# An antibody Fv against a Pseudomonas CSD domain-containing protein

Target sequence: MAEQSGKVKSMNTDLHFGWIEFEPESEEEDDQLQFELIANSGIAVGSEVTFTKVLDPNKSGKFKATAVRLCLKS

Starting Fv: VH: QVQLVQSGAEVKKPGASVKVSCKASGYTSTGYFINWVRQAPGQGLEWMGDIHFQTGYAQYDKKFQGRVTMTRDTSISTAYMELSRLRSDDTAVYYCARSDYNRDGYSFFDVWGQGTTVTVSS VL: DIQMTQSPSFLSASVGDRVTITCRASQGIVSRLAWYQQKPEKAPKRLIYAADNLDSGVPSRFSGSGSGTEFTLTISSLQPEDFATYYCQQDRIGRITFGQGTKLEIK

The site had two parts. The heavy chain (HC) covered a surface formed mostly by strands, including K7, K9, S10, W19, Q32 and the neighbouring V45. The light chain (LC) met an acidic stretch running from E21 to D31, most of it loop.

Every structure and binding outcome described here came from computation, with no experiment behind it. Binder residues are marked HC or LC, and unmarked residues belong to the target. Numbering is sequential along each chain. Each design was built from, and compared with, the best so far, called the incumbent.

## The heavy-chain edge and the acidic loop

The first design was HC Y57E+G105L+S107W. HC Y57 had hydrogen-bonded to K7 and rested on V45 and G46, while HC G105 grazed W19 and Q32, and HC S107 grazed K9. When these substitutions went in, predicted affinity fell sharply, and no reliable pose emerged. Lost aromatic packing and added bulk were both plausible causes.

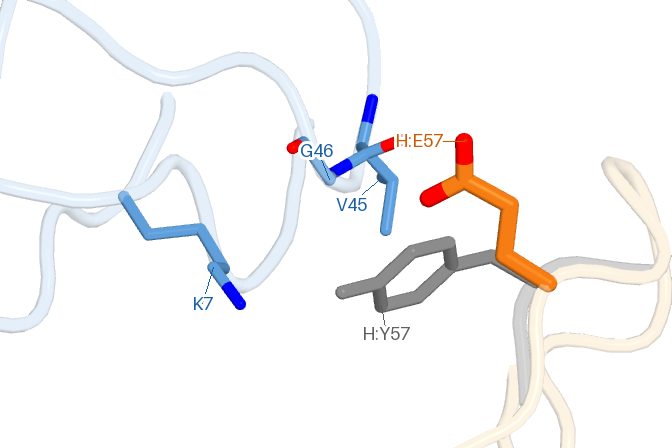
HC Y57E is overlaid on the incumbent's pose, with the old side chain gray, the new one orange, and target K7, V45 and G46 blue. In every panel, a dashed line is a polar contact in that particular model; the text follows the consensus of the predictions, so the two can differ.

LC R32H+G94Y changed an arginine that formed salt bridges with D30 and D31, and a glycine whose backbone hydrogen-bonded to E21. This binder was a far weaker predicted hit than the incumbent and could not be placed with confidence. Histidine is short and mostly uncharged, so it probably suited the aspartates poorly, but its effect was not isolated.

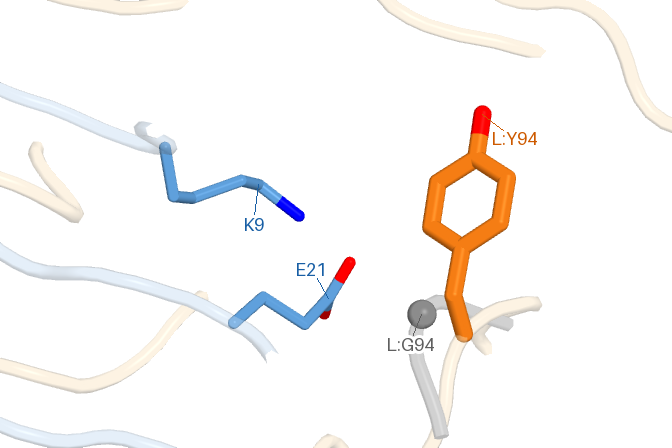
LC G94Y is overlaid on the incumbent's pose near K9 and E21.

LC Q27N shortened a glutamine that only brushed target E27. The computed verdict was neutral, and the incumbent stayed. The asparagine made a hydrogen bond to E27, perhaps worth little because water competes for such bonds.

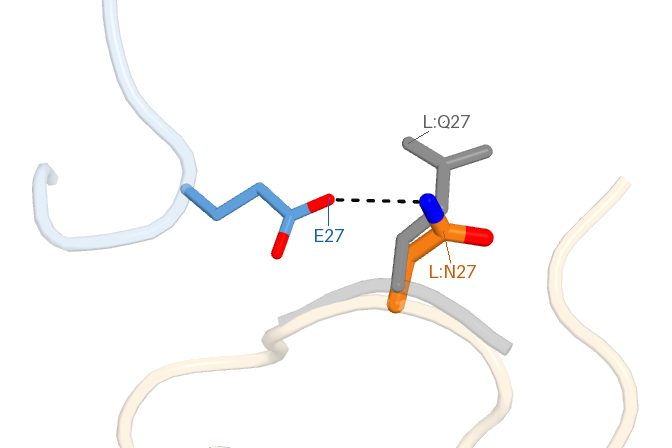
LC Q27N is shown beside target E27.

LC R92N replaced an arginine that lay against E27 and hydrogen-bonded to the backbone of S26, E27 and E29. With asparagine there, predicted affinity dropped steeply, leaving no dependable pose. A short, neutral side chain probably could not span the loop as arginine had.

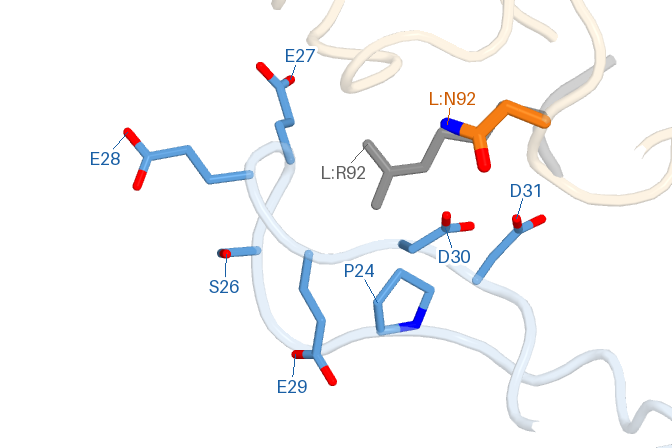
LC R92N is overlaid on the incumbent's pose beside target residues S26 to D31.

## The V45 patch, the strand face and the loop backbone

HC H52N exchanged a histidine that leaned on V45. The binder was a stronger predicted hit and became the incumbent. Asparagine made only glancing contact with K9 and V45, and HC N102 lost its hydrogen bond to the N12 backbone, so the contacts did not explain the gain.

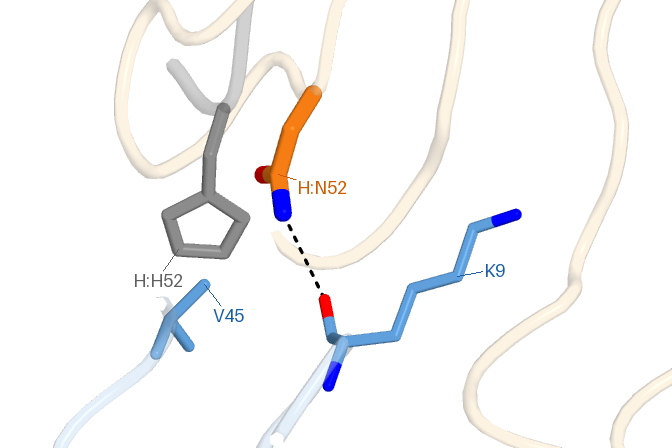
HC H52N is shown with K9 and V45.

LC R92A cut the arginine that held the loop backbone down to a methyl group. The computed verdict was a large loss, with no trustworthy pose. Alanine's side chain offers neither hydrogen bonds nor positive charge, both of which likely mattered beside this acidic loop.

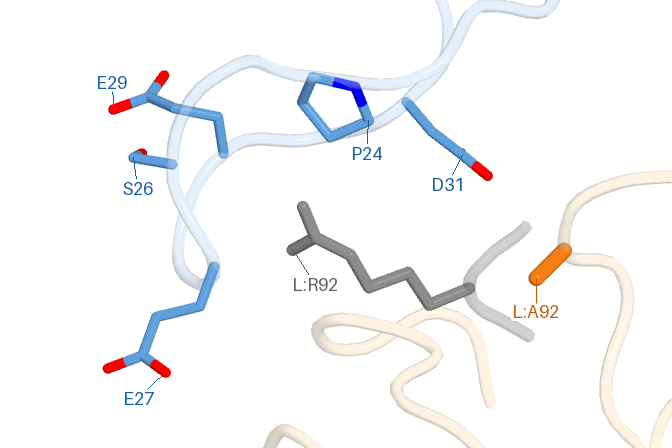
LC R92A is shown with S26, E27, E29 and D31.

HC Y101D+G105S came together with LC G28Y. HC Y101 had packed against K9, S10, W19 and Q32, also hydrogen-bonding to Q32. HC G105 had skimmed W19 and Q32, and the LC G28 backbone had bonded to E27. When all three changed, predicted affinity plunged and the pose became uncertain. Trading a broadly packed ring for a small acid was a likely contributor, though not separable from the rest.

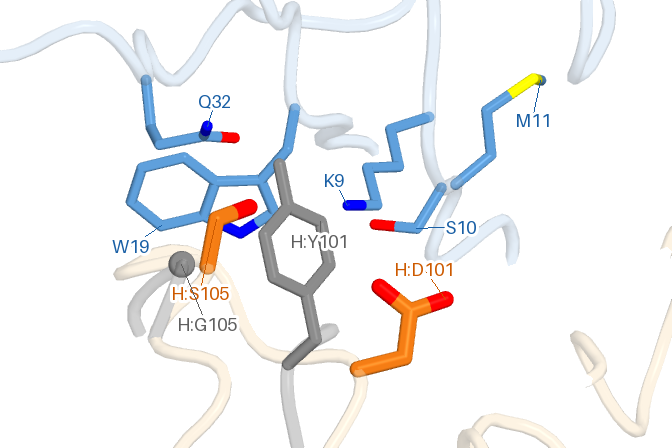
HC Y101D+G105S is overlaid on the incumbent's pose near K9, S10, W19 and Q32.

HC T55Y+Y101M, with LC R92G, altered a threonine resting on V45, the tyrosine on the strand face and the arginine holding the loop. The result was a far weaker predicted hit that found no convincing pose. Losing the arginine might alone have sufficed, so the design said little about either HC substitution.

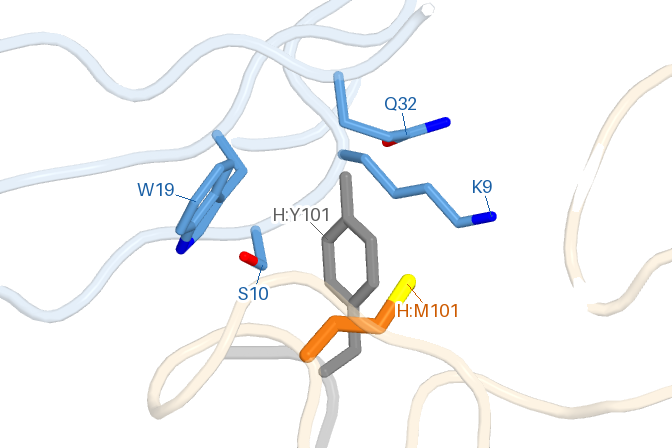
HC Y101M is overlaid on the incumbent's pose among K9, S10, W19 and Q32.

HC Q59E, with LC G28H, replaced a glutamine that grazed K9 and the glycine bonded to E27. The computed verdict was a large loss. The glutamate still hardly reached K9, while the histidine lay against E27 and E28 and bonded to the E27 backbone. Elsewhere, HC F33 lost its packing on K9, LC R32 its salt bridge to D31, and LC R92 its bond to S26, while LC R95 came near the like-charged K9. The new contacts apparently did not repay this wider disturbance.

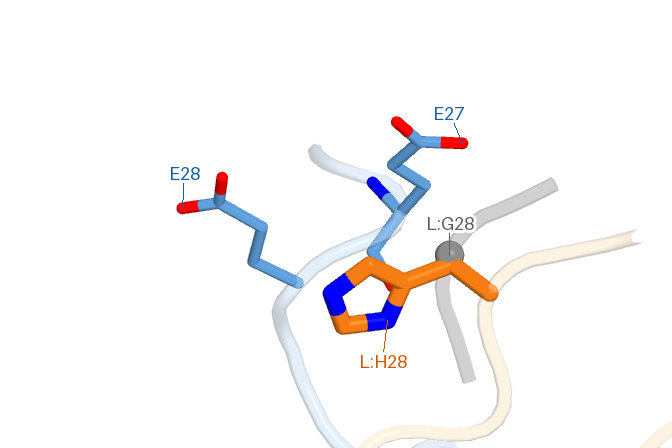
LC G28H is shown with E27 and E28.

HC N102H was combined with LC R92N+I93A. HC N102 had touched N12 and hydrogen-bonded to S10 and, through its backbone, W19. Next to the loop-binding arginine, LC I93 had packed against D31 and made a backbone bond to it. With these substitutions, predicted affinity fell heavily and no pose was credible. LC R92N had done as much alone, so the other two could not be judged.

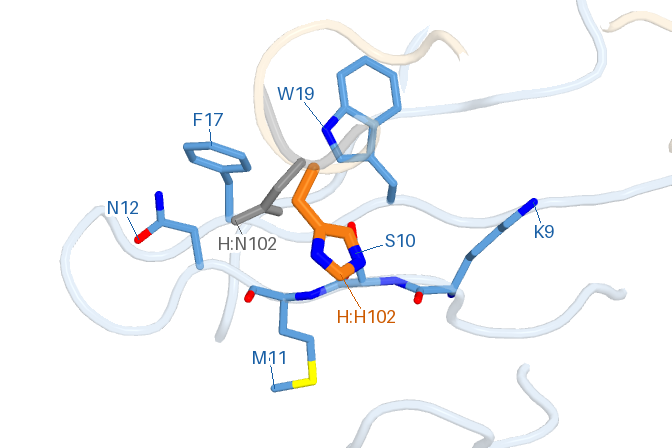
HC N102H is overlaid on the incumbent's pose near S10, N12 and W19.

## The CDR3 loops against D31, E21 and W19

LC I93P changed only the isoleucine on D31. This binder was a weaker predicted hit than the incumbent. Proline scarcely touched E21 and D31, and the hydrogen bonds from LC R92 to S26 and LC G94 to E21 disappeared. Proline lacks a backbone NH and restricts the chain, which probably cost the D31 bond and displaced its neighbours.

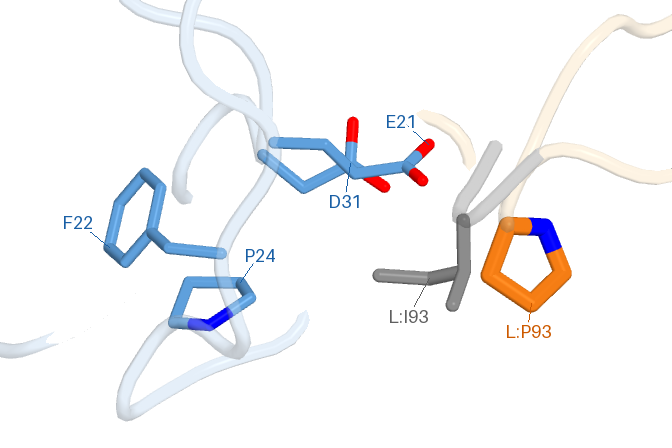
LC I93P is shown with E21, F22, P24 and D31.

HC G105D put an acid where glycine had lightly touched W19 and Q32. The computed verdict was a large loss, without a reliable pose. A carboxylate may have been poorly accommodated beside the tryptophan ring and near the acidic D30.

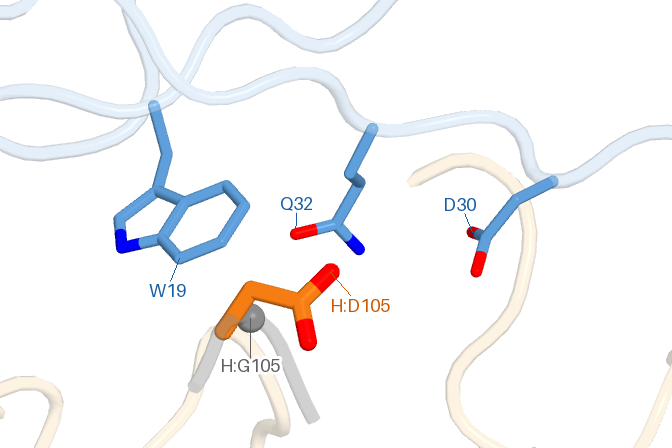
HC G105D is shown with W19, D30 and Q32.

LC G94Y, now on its own, replaced the glycine whose backbone bonded to E21. When tyrosine went in, predicted affinity fell sharply and the binder had no well-defined placement. There was probably too little room for a ring, which could also have accounted for the earlier result with LC R32H.

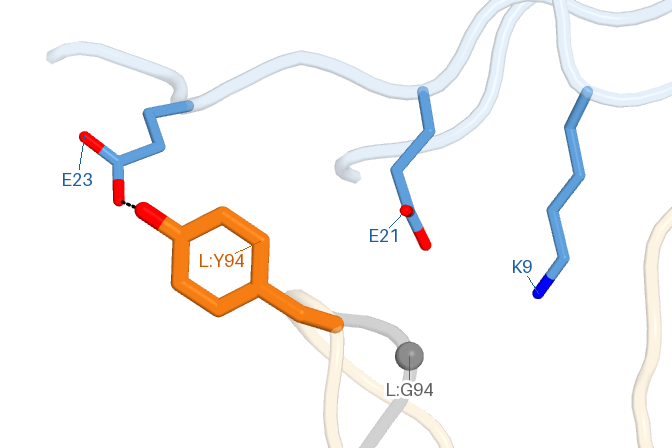
LC G94Y is shown with K9, E21 and E23.

HC T55S+N102D changed the threonine on V45 and the asparagine contacting S10, N12 and W19. The pair gave a stronger predicted hit and joined HC H52N in the incumbent. Serine still rested on V45. Aspartate kept the S10 and W19 bonds and packed against F17 instead of N12, while HC F33 gained contact with S10. These modest changes in shape may have improved the fit, but neither could be credited alone.

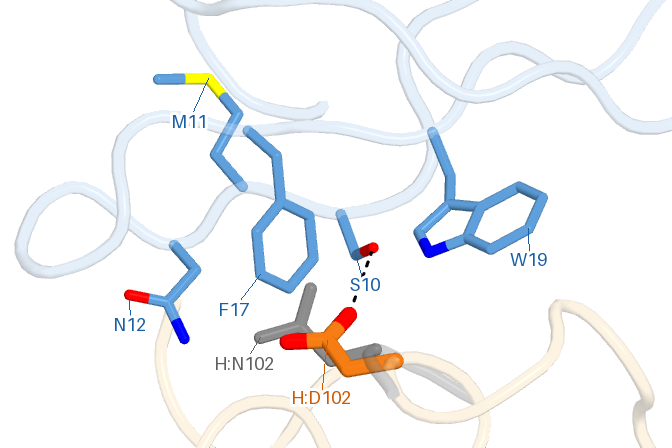
HC N102D is shown with S10, N12, F17 and W19.

HC G105P came with LC R92K+I93L. The glycine had grazed W19 and Q32, the arginine had held the loop backbone and touched E27 and D31, and the isoleucine had contacted E23 and D31. With all three in place, predicted affinity rose, and they were carried forward.

Proline now packed against W19 and Q32. Lysine kept the bonds to the E27 and E29 backbone, and leucine preserved the isoleucine's contacts. HC D50 gained a salt bridge to K9 and HC Y101 a backbone bond to W19. HC N52 traded a bond to the K9 backbone for packing on V45, and HC D102 lost S10 and F17. Proline's compact, nonpolar ring plausibly suited W19, while lysine retained reach and charge, but the individual contributions were unresolved.

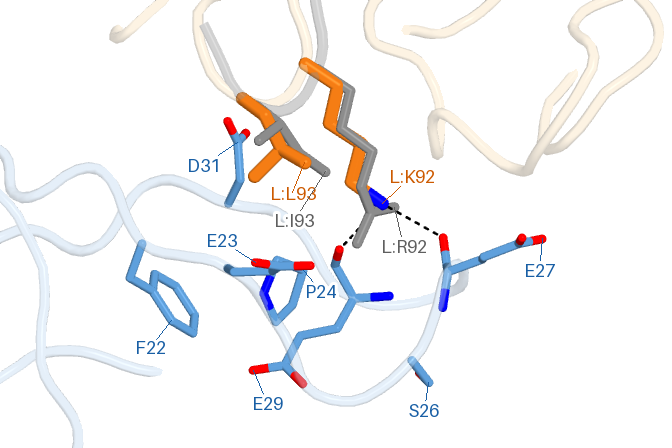
LC R92K+I93L is shown with E23, E27, E29 and D31.

## The CDR1 loops

LC G28R replaced the glycine whose backbone bonded to E27. The computed verdict was neutral, so the incumbent stood. Arginine lay against E27 and E28 and formed a salt bridge with E28, and LC G94 regained its E21 bond. However, LC K92 lost both bonds to the loop backbone and LC V30 left E29, so gains and losses seemingly cancelled.

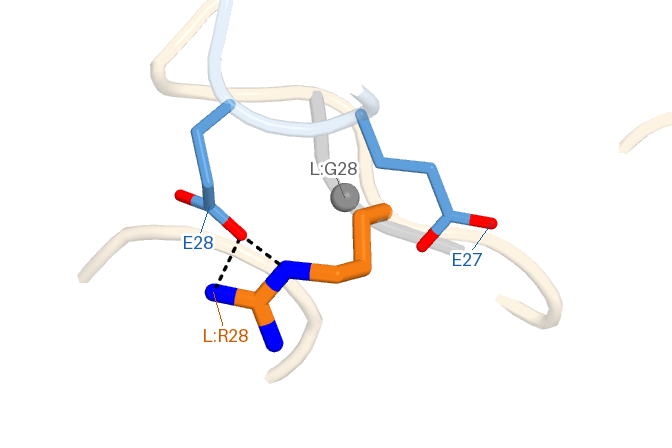
LC G28R is shown with E27 and E28.

HC F33V, with LC R32K+G94A, altered the phenylalanine on K9 and S10, the arginine bridging D30 and D31, and a glycine now just brushing E21 and D31. This binder was a far weaker predicted hit. Lysine kept both salt bridges and the alanine backbone bonded to E21, but valine made no steady contact. HC D50 lost its bridge to K9, and HC Y101 its packing on W19 and Q32. That pattern suggested the missing phenylalanine ring was responsible, without proving it.

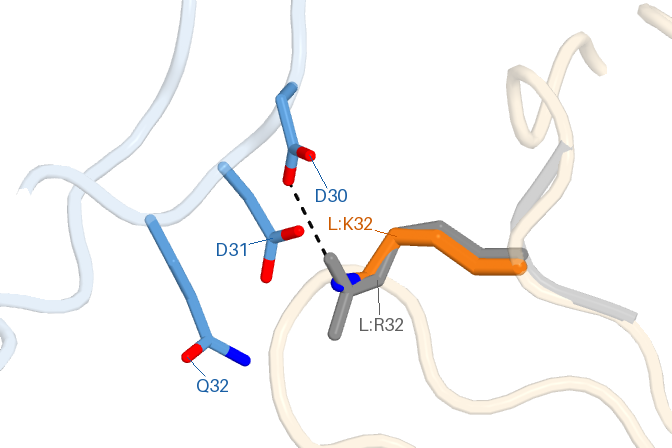
LC R32K is shown with target D30, D31 and Q32.

LC Q27Y replaced a glutamine that by now rested against E27. When tyrosine went in, predicted affinity held, and the incumbent was kept. The ring made the same kind of contact, apparently adding nothing.

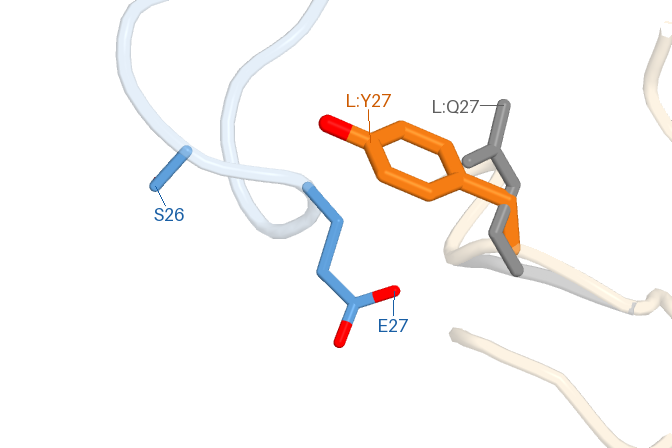
LC Q27Y is shown with S26 and E27.

## The whole interface

The best design carried HC H52N+T55S+N102D+G105P and LC R92K+I93L. Its predicted binding was far better than that of the starting Fv, and its interface was modelled with confidence.

Final Fv: VH: QVQLVQSGAEVKKPGASVKVSCKASGYTSTGYFINWVRQAPGQGLEWMGDINFQSGYAQYDKKFQGRVTMTRDTSISTAYMELSRLRSDDTAVYYCARSDYDRDPYSFFDVWGQGTTVTVSS VL: DIQMTQSPSFLSASVGDRVTITCRASQGIVSRLAWYQQKPEKAPKRLIYAADNLDSGVPSRFSGSGSGTEFTLTISSLQPEDFATYYCQQDKLGRITFGQGTKLEIK

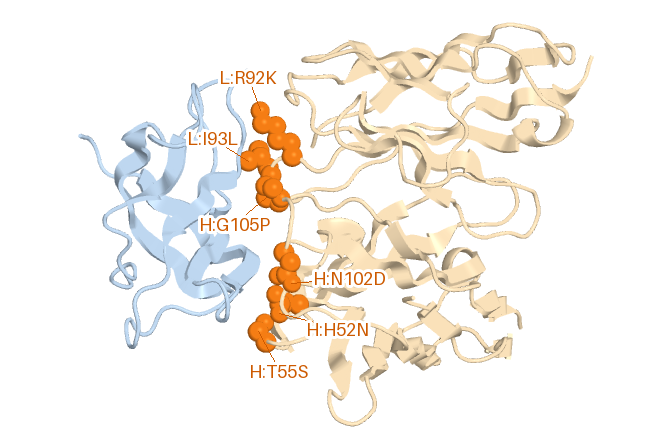
The final complex shows the target in pale blue, the binder in pale orange, and side chains changed from the start as orange spheres.

On the strand face, the predictions favored keeping aromatic rings at HC 33, 57 and 101, although these were only ever changed alongside other positions. The best design also placed an acid at HC 50 against K9, aspartate at HC 102 by N12, and proline at HC 105 against W19. Near V45 it used small polar residues at HC 52 and 55, with only the asparagine at HC 52 shown to help on its own.

Along the acidic loop, the predictions favored a long, positive hydrogen-bond donor at LC 92, a positive side chain at LC 32 facing D30 and D31, and an aliphatic residue with a free backbone NH at LC 93. They disfavored short neutral residues at LC 92, proline at LC 93, a bulky ring at LC 94 and an acid at HC 105. LC 27 tolerated change, but extra contacts there or at LC 28 brought no predicted gain.